Biochemist: The target is a winged helix DNA-binding domain-containing protein from Candidatus Lokiarchaeota, possibly just one domain of it.

Its sequence is: MTTKNSDIKEKMDKIGGIDKIIHSTGRLKIISLLYGIEEADFVFIRGQTGLTWGNLSVQATKLEESGYIKIEKKYKRKKPLTIASLTKEGRLAFEKYRKQMQDVLNQD

The starting minibinder, 83 residues long, is: SESEERRRKKFEKALERVKDTARRKFREAAEEHGVDEKKVRRLLRRFISNLEKQSAQGEQSIAFLIAFQLAVDVMILVLAEKQ

Predicted starting complex, target first:
Amino acid sequence: MTTKNSDIKEKMDKIGGIDKIIHSTGRLKIISLLYGIEEADFVFIRGQTGLTWGNLSVQATKLEESGYIKIEKKYKRKKPLTIASLTKEGRLAFEKYRKQMQDVLNQD
Amino acid sequence: SESEERRRKKFEKALERVKDTARRKFREAAEEHGVDEKKVRRLLRRFISNLEKQSAQGEQSIAFLIAFQLAVDVMILVLAEKQ
């Protein structure tokens, strides 16, 4: 009762600490891509992640509201572009998220 | 100092392994799932370029490399999912 219950409670506490902004299928895809390449326009992000335009917009906005990405509207050769880039805060949060996932999954 | 030089050399060796692993995983995923090789090479090149840029700007932690590996693995799963 004591040791096994303590281990289970500790793991459940760790799950409760996982970054809920990053721990979402759509947002995880976006921030993982941006961790890998730092910056991309929405056309590229959609093509790589498979998100719909509407879902991409909603999820990217939530990441921006948390300070994890920056969204800018620019023009390139007279064509409007919406560009997302990873912030320093987002970079550190993704690194912390990876550690949190490791800690939950550690069975050694 | 000798300890700092050994840490730097270990990081550089780990960095090369992470790059080689990313190249292998992207190529294998493209082959396995029939993904457009041109698009996969474009994404891989951007991943490697950014990894090298961040490392040159002083990002030399194991946490950085491990998180980069997660980013690679997530994108590999996305490539598989789109099939």

Where do they meet?

Structural biologist: The binder's second and third helices cover a mostly helical site, including the target's Tyr35, Ile37, Phe44 and Phe94. All structures and binding changes here are computed, not measured.

Biochemist: What does the first step, binder alanine 71 to glycine, do?

Structural biologist: It is predicted to be strongly deleterious. Ala71, in helix 3, sits against the target's Ser32, Tyr35 and Phe94, whereas the variant cannot be placed reliably. Glycine probably sacrifices both packing and helix stability.

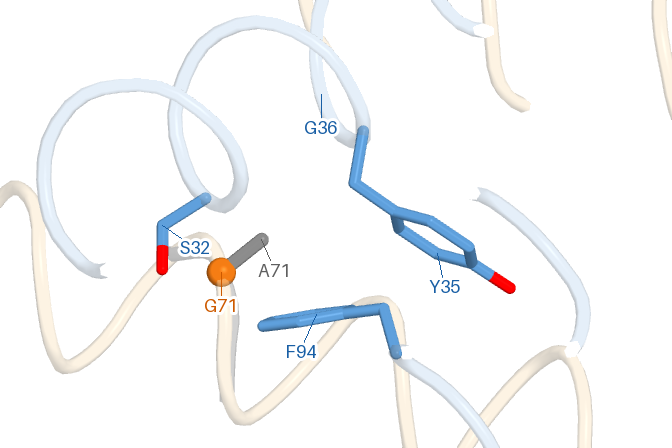
Alanine 71 to glycine, with the old side chain gray, the new residue orange, and target Ser32, Tyr35 and Phe94 blue. Only one of the repeated predictions is pictured each time, with dashes for its possible hydrogen bonds; the discussion ignores those that don't recur across predictions.

Biochemist: And isoleucine 66 to alanine with leucine 70 to phenylalanine?

Structural biologist: The pair is expected to enhance affinity, and both enter the working design, the basis for each new comparison. These helix 3 positions keep their target partners: Arg98 for 66, and Phe94, Tyr97 and Arg98 for 70. Binder Phe68 gains target Tyr35, while binder Val74 loses target Leu28. The new ring may suit its aromatic neighbors, but neither substitution can be credited alone.

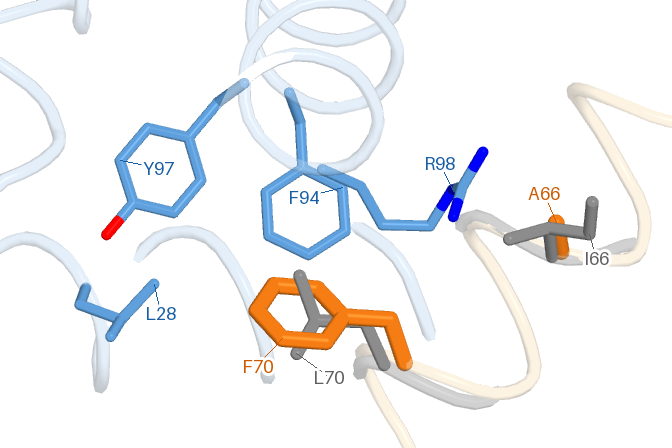
Leucine 70 to phenylalanine and isoleucine 66 to alanine, with target Phe94, Tyr97 and Arg98.

Biochemist: What about leucine 43 to histidine with alanine 66 to glycine?

Structural biologist: Together they are expected to reduce affinity sharply. Leu43, in helix 2, contacts the target's Phe44 and Gln48, and Ala66 meets its Arg98; afterward, no dependable binding arrangement emerges. A polar ring in an oily patch or a loosened helix could be responsible.

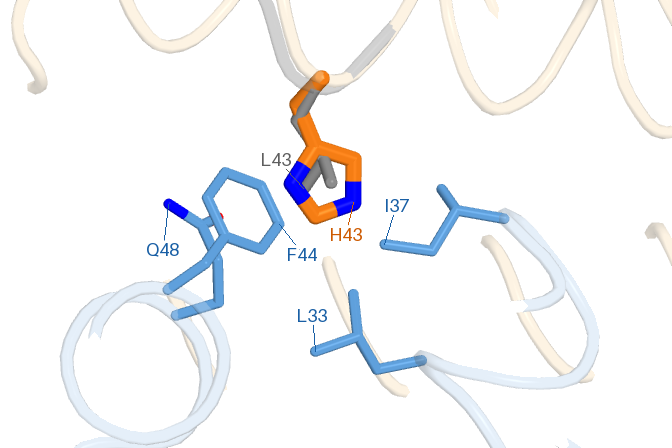
Leucine 43 to histidine, with target Phe44 and Gln48.

Biochemist: Phenylalanine 47 to methionine, plus glutamate 81 to aspartate?

Structural biologist: That is predicted to be neutral, so neither is kept. In helix 2, methionine covers the target's Gly36 and Ile37 as phenylalanine does. In helix 3, the shorter aspartate loses the salt bridge to target Lys29, which suggests that bridge is dispensable.

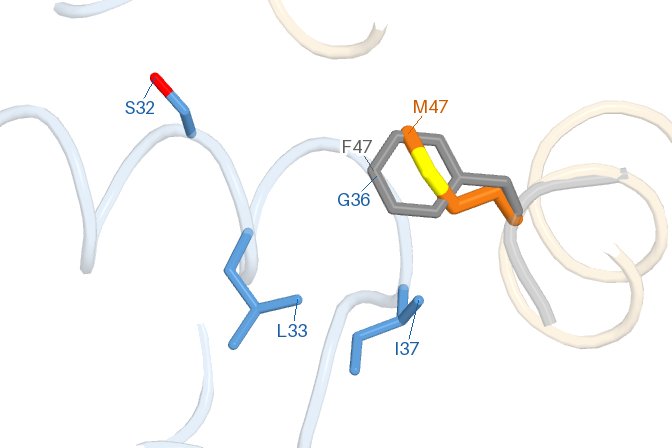
Phenylalanine 47 to methionine, beside target Gly36 and Ile37.

Biochemist: How does phenylalanine 70 to arginine fare?

Structural biologist: A large drop in affinity is expected. Arginine gives up the target's Phe94 and Tyr97 and touches only its Arg98, another positive residue. Lost aromatic packing and charge repulsion probably both contribute.

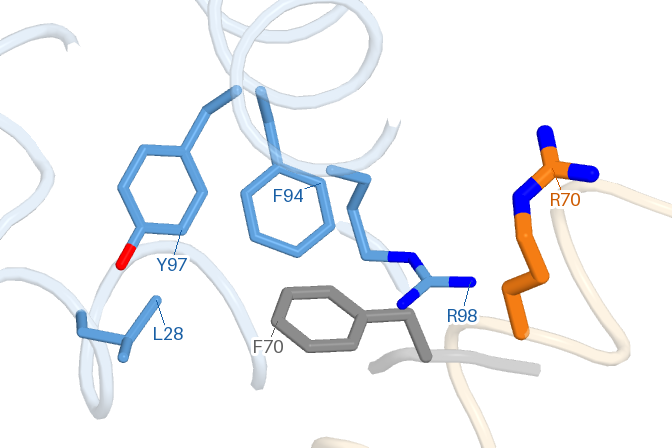
Phenylalanine 70 to arginine, with target Phe94, Tyr97 and Arg98.

Biochemist: And phenylalanine 47 to leucine?

Structural biologist: Predicted affinity is essentially unchanged, and Phe47 stays. Leucine also rests on the target's Gly36 and Ile37, though binder Arg42 loses target Phe44. Position 47 apparently does not need a ring.

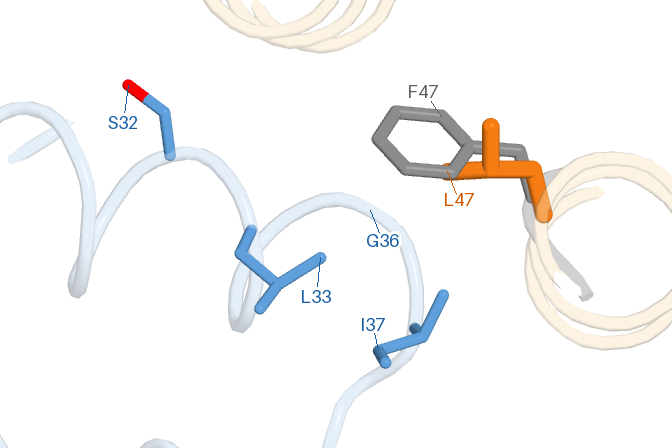
Phenylalanine 47 to leucine, beside target Gly36 and Ile37.

Biochemist: What happens with leucine 43 to phenylalanine?

Structural biologist: It is predicted to be deleterious. The side chain shifts from the target's Phe44 and Gln48 to its Leu33 and Ile37, and binder Phe47, Ala71 and Lys82 each lose a contact. The extra bulk seems to disturb the surrounding fit.

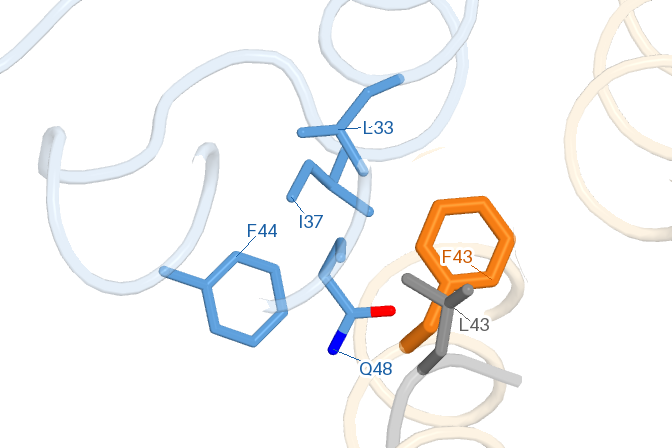
Leucine 43 to phenylalanine, among target Leu33, Ile37, Phe44 and Gln48.

Biochemist: Lysine 39 to leucine, together with glutamate 81 to valine?

Structural biologist: This step is expected to reduce affinity greatly. Lys39, in helix 2, hydrogen-bonds to the target's Gly47 backbone, whereas leucine only grazes its Phe44 and Gln48. Valine cannot bridge to target Lys29, and binder Arg42, Leu43 and Arg46 lose packing too. Since losing that bridge is tolerated in the aspartate variant, suspicion falls on position 39, though valine itself may contribute.

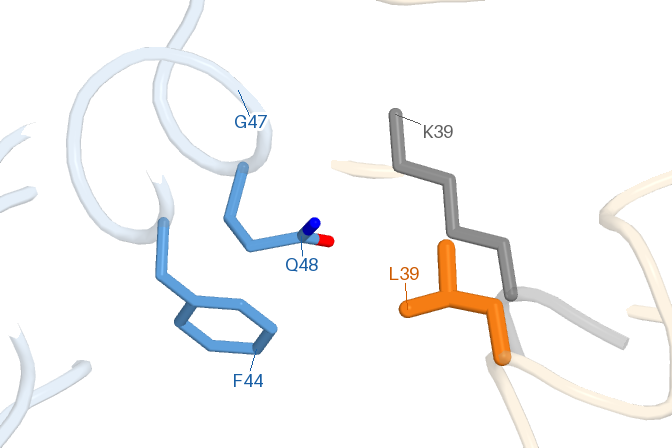
Lysine 39 to leucine, near target Phe44, Gly47 and Gln48.

Biochemist: What about arginine 42 to tyrosine?

Structural biologist: It is predicted to be beneficial and joins the working design. Both side chains reach from helix 2 to the target's Phe44, but a ring may pack better there. Elsewhere, binder Glu59 gains a salt bridge to target Arg91, while binder Arg46 leaves target Phe44.

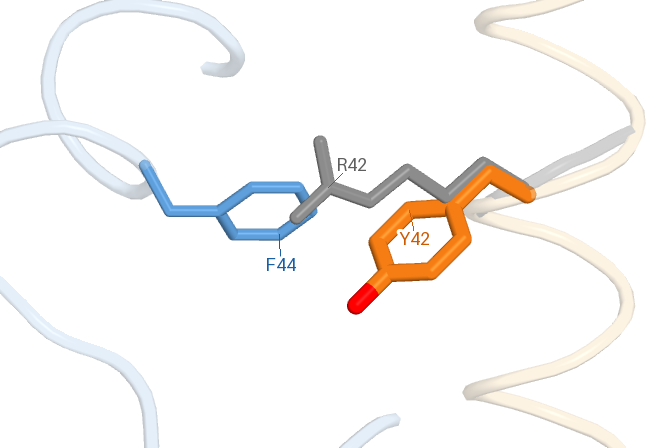
Arginine 42 to tyrosine, beside target Phe44.

Biochemist: And alanine 67 to valine?

Structural biologist: The prediction is strongly deleterious. This helix 3 position still touches the target's Tyr35, Phe94 and Glu95, while binder Ala66 loses target Arg98. The contacts hardly explain so large an effect; branched valine may crowd a tight spot or strain the helix.

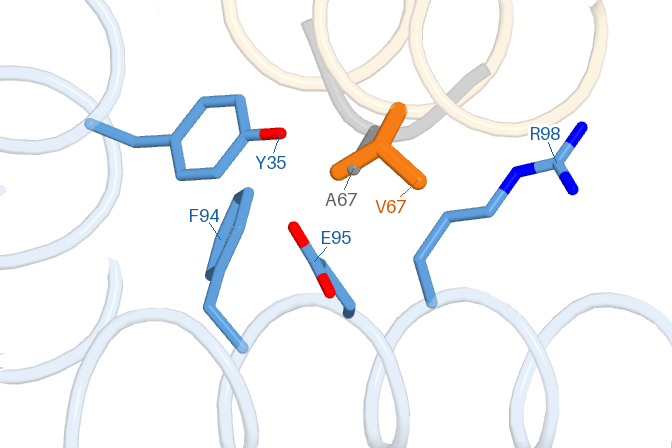
Alanine 67 to valine, with target Tyr35, Phe94 and Glu95.

Biochemist: What does valine 74 to tryptophan do?

Structural biologist: It is expected to reduce affinity. This helix 3 residue trades the target's Ser32 for its Leu28, perhaps because the large ring cannot fit where valine sits.

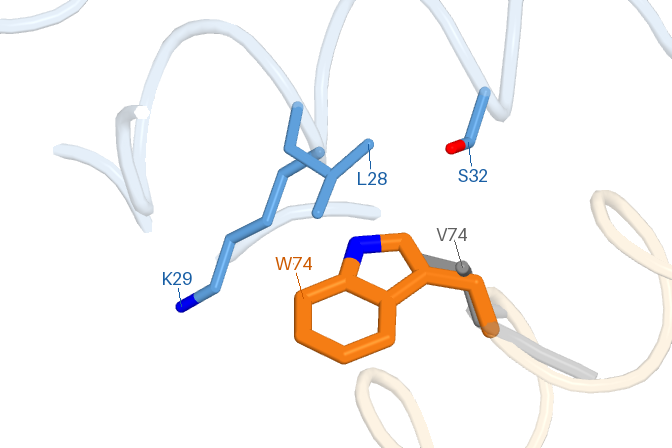
Valine 74 to tryptophan, near target Leu28 and Ser32.

Biochemist: Glutamine 54 to arginine, with valine 78 to leucine?

Structural biologist: The pair is predicted to be neutral and is not kept. Position 54, in helix 2, exchanges a hydrogen bond to the target's Glu38 for one to its Tyr35 and a salt bridge to its Glu95, but approaches its positive Arg91. Position 78, in helix 3, keeps target Lys29 and loses target Thr49. Binder Lys53 and Phe64 also lose contacts, so gains and losses may cancel.

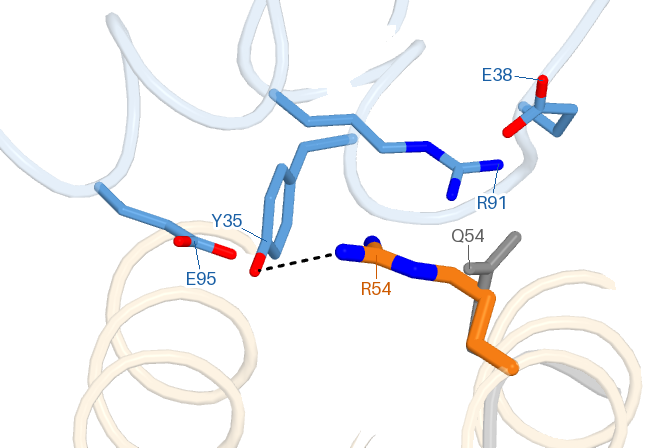
Glutamine 54 to arginine, among target Tyr35, Glu38, Arg91 and Glu95.

Biochemist: How about alanine 71 to leucine?

Structural biologist: Expected affinity falls steeply. Alanine's fit against the target's Ser32, Tyr35 and Phe94 gives way to an uncertain complex, presumably because leucine is too big for that space.

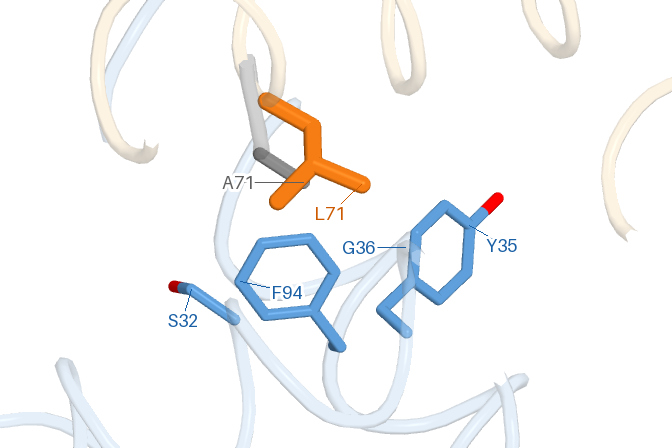
Alanine 71 to leucine, with target Ser32, Tyr35 and Phe94.

Biochemist: And alanine 67 to glutamate?

Structural biologist: It is predicted to be highly deleterious. Glutamate gains a salt bridge to the target's Arg98 but loses its Phe94, and binder Glu59, Phe64 and Ala66 lose contacts. As with valine, the likely trouble is outgrowing an alanine-sized space.

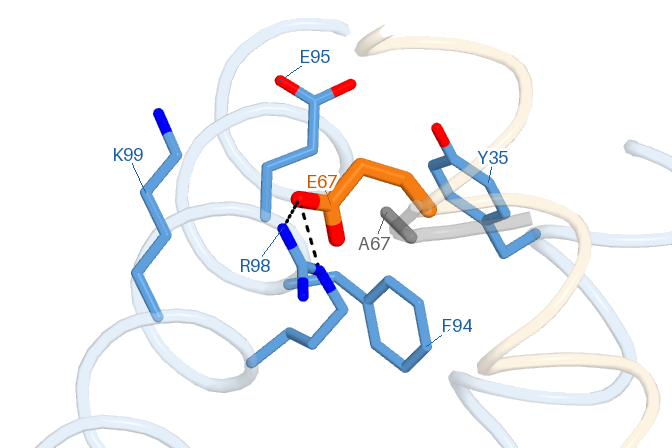
Alanine 67 to glutamate, with target Tyr35, Phe94, Glu95 and Arg98.

Biochemist: Lysine 39 to glutamine, plus alanine 71 to valine?

Structural biologist: They are expected to reduce affinity. Lys39 has no steady partner in the current working design, while glutamine hydrogen-bonds to target Gln48. Valine retains the target's Ser32, Tyr35 and Phe94. The contacts leave the decline unexplained; crowding at 71 is plausible but not isolated.

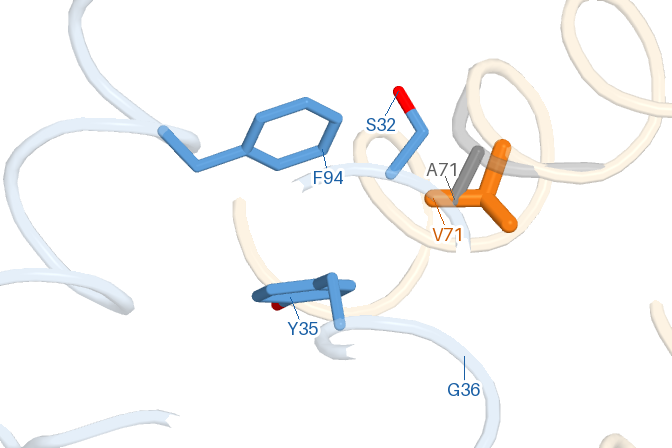
Alanine 71 to valine, with target Ser32, Tyr35 and Phe94.

Biochemist: What about asparagine 50 to lysine with leucine 79 to histidine?

Structural biologist: A severe loss of affinity is predicted, with no convincing placement of the binder. Asn50, in helix 2, hydrogen-bonds to the backbone of target Tyr35 and Gly36, whereas Leu79, in helix 3, merely brushes target Gln48. Losing those bonds seems the likelier cause, though the effects cannot be separated.

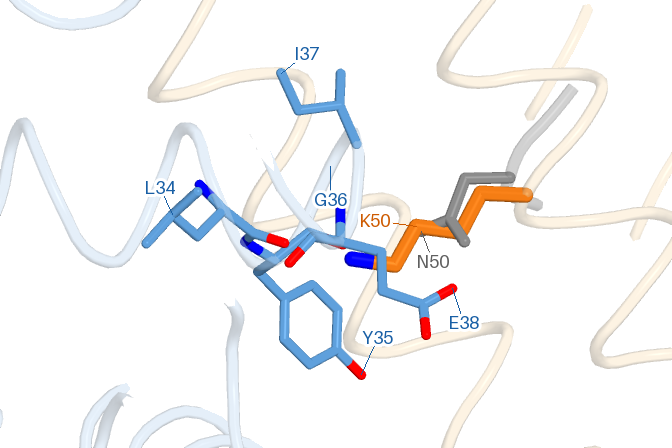
Asparagine 50 to lysine, overlaid on the earlier design's pose, near target Tyr35, Gly36 and Ile37.

Biochemist: And phenylalanine 70 to tryptophan with valine 78 to asparagine?

Structural biologist: This step is predicted to be strongly deleterious. Tryptophan keeps the target's Phe94, Tyr97 and Arg98 and adds its Met101, while asparagine loses its Thr49. Binder Arg46 and Asn50 gain contacts, but binder Phe47, Glu59 and Phe64 lose some. Excess bulk at 70 or polarity at 78 could be at fault.

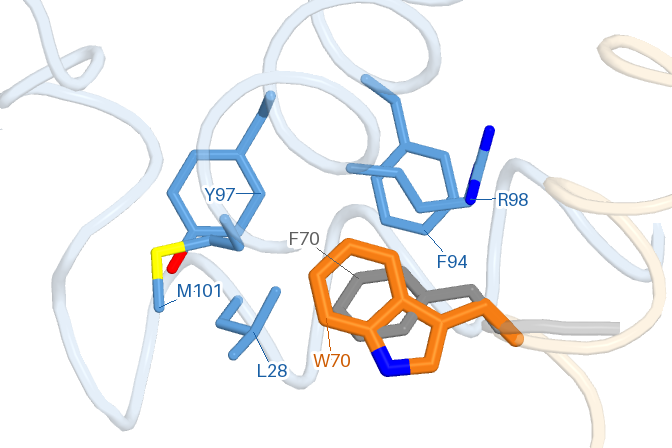
Phenylalanine 70 to tryptophan, with target Phe94, Tyr97, Arg98 and Met101.

Biochemist: Which design comes out best?

Structural biologist: The one carrying arginine 42 to tyrosine, isoleucine 66 to alanine and leucine 70 to phenylalanine. It is expected to bind better than the start, and its interface is confidently predicted.

Its sequence is: SESEERRRKKFEKALERVKDTARRKFREAAEEHGVDEKKVRYLLRRFISNLEKQSAQGEQSIAFLAAFQFAVDVMILVLAEKQ

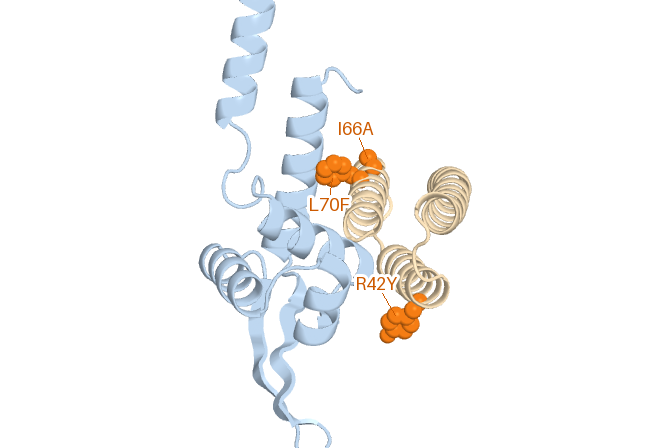
The final complex, with the target pale blue, the binder pale orange and the substituted side chains as orange spheres.

Biochemist: So what does this target want from a binder?

Structural biologist: On binder helix 3, the predictions favor alanine at 67 and 71, close against the target's Tyr35 and Phe94. They also favor Phe70, adopted together with Ala66, against the target's Phe94, Tyr97 and Arg98. On helix 2, they favor Tyr42 and Leu43 on target Phe44, and probably Asn50 for bonding to the target's backbone. Binder position 47 accepts phenylalanine, leucine or methionine, and the salt bridge from 81 looks optional.

The predictions argue against enlarging 67 or 71, glycine at 71, arginine at 70, and bulky rings at 43 or 74. They seem to reward a close fit, since an extra hydrogen bond or salt bridge need not make up for disturbed packing.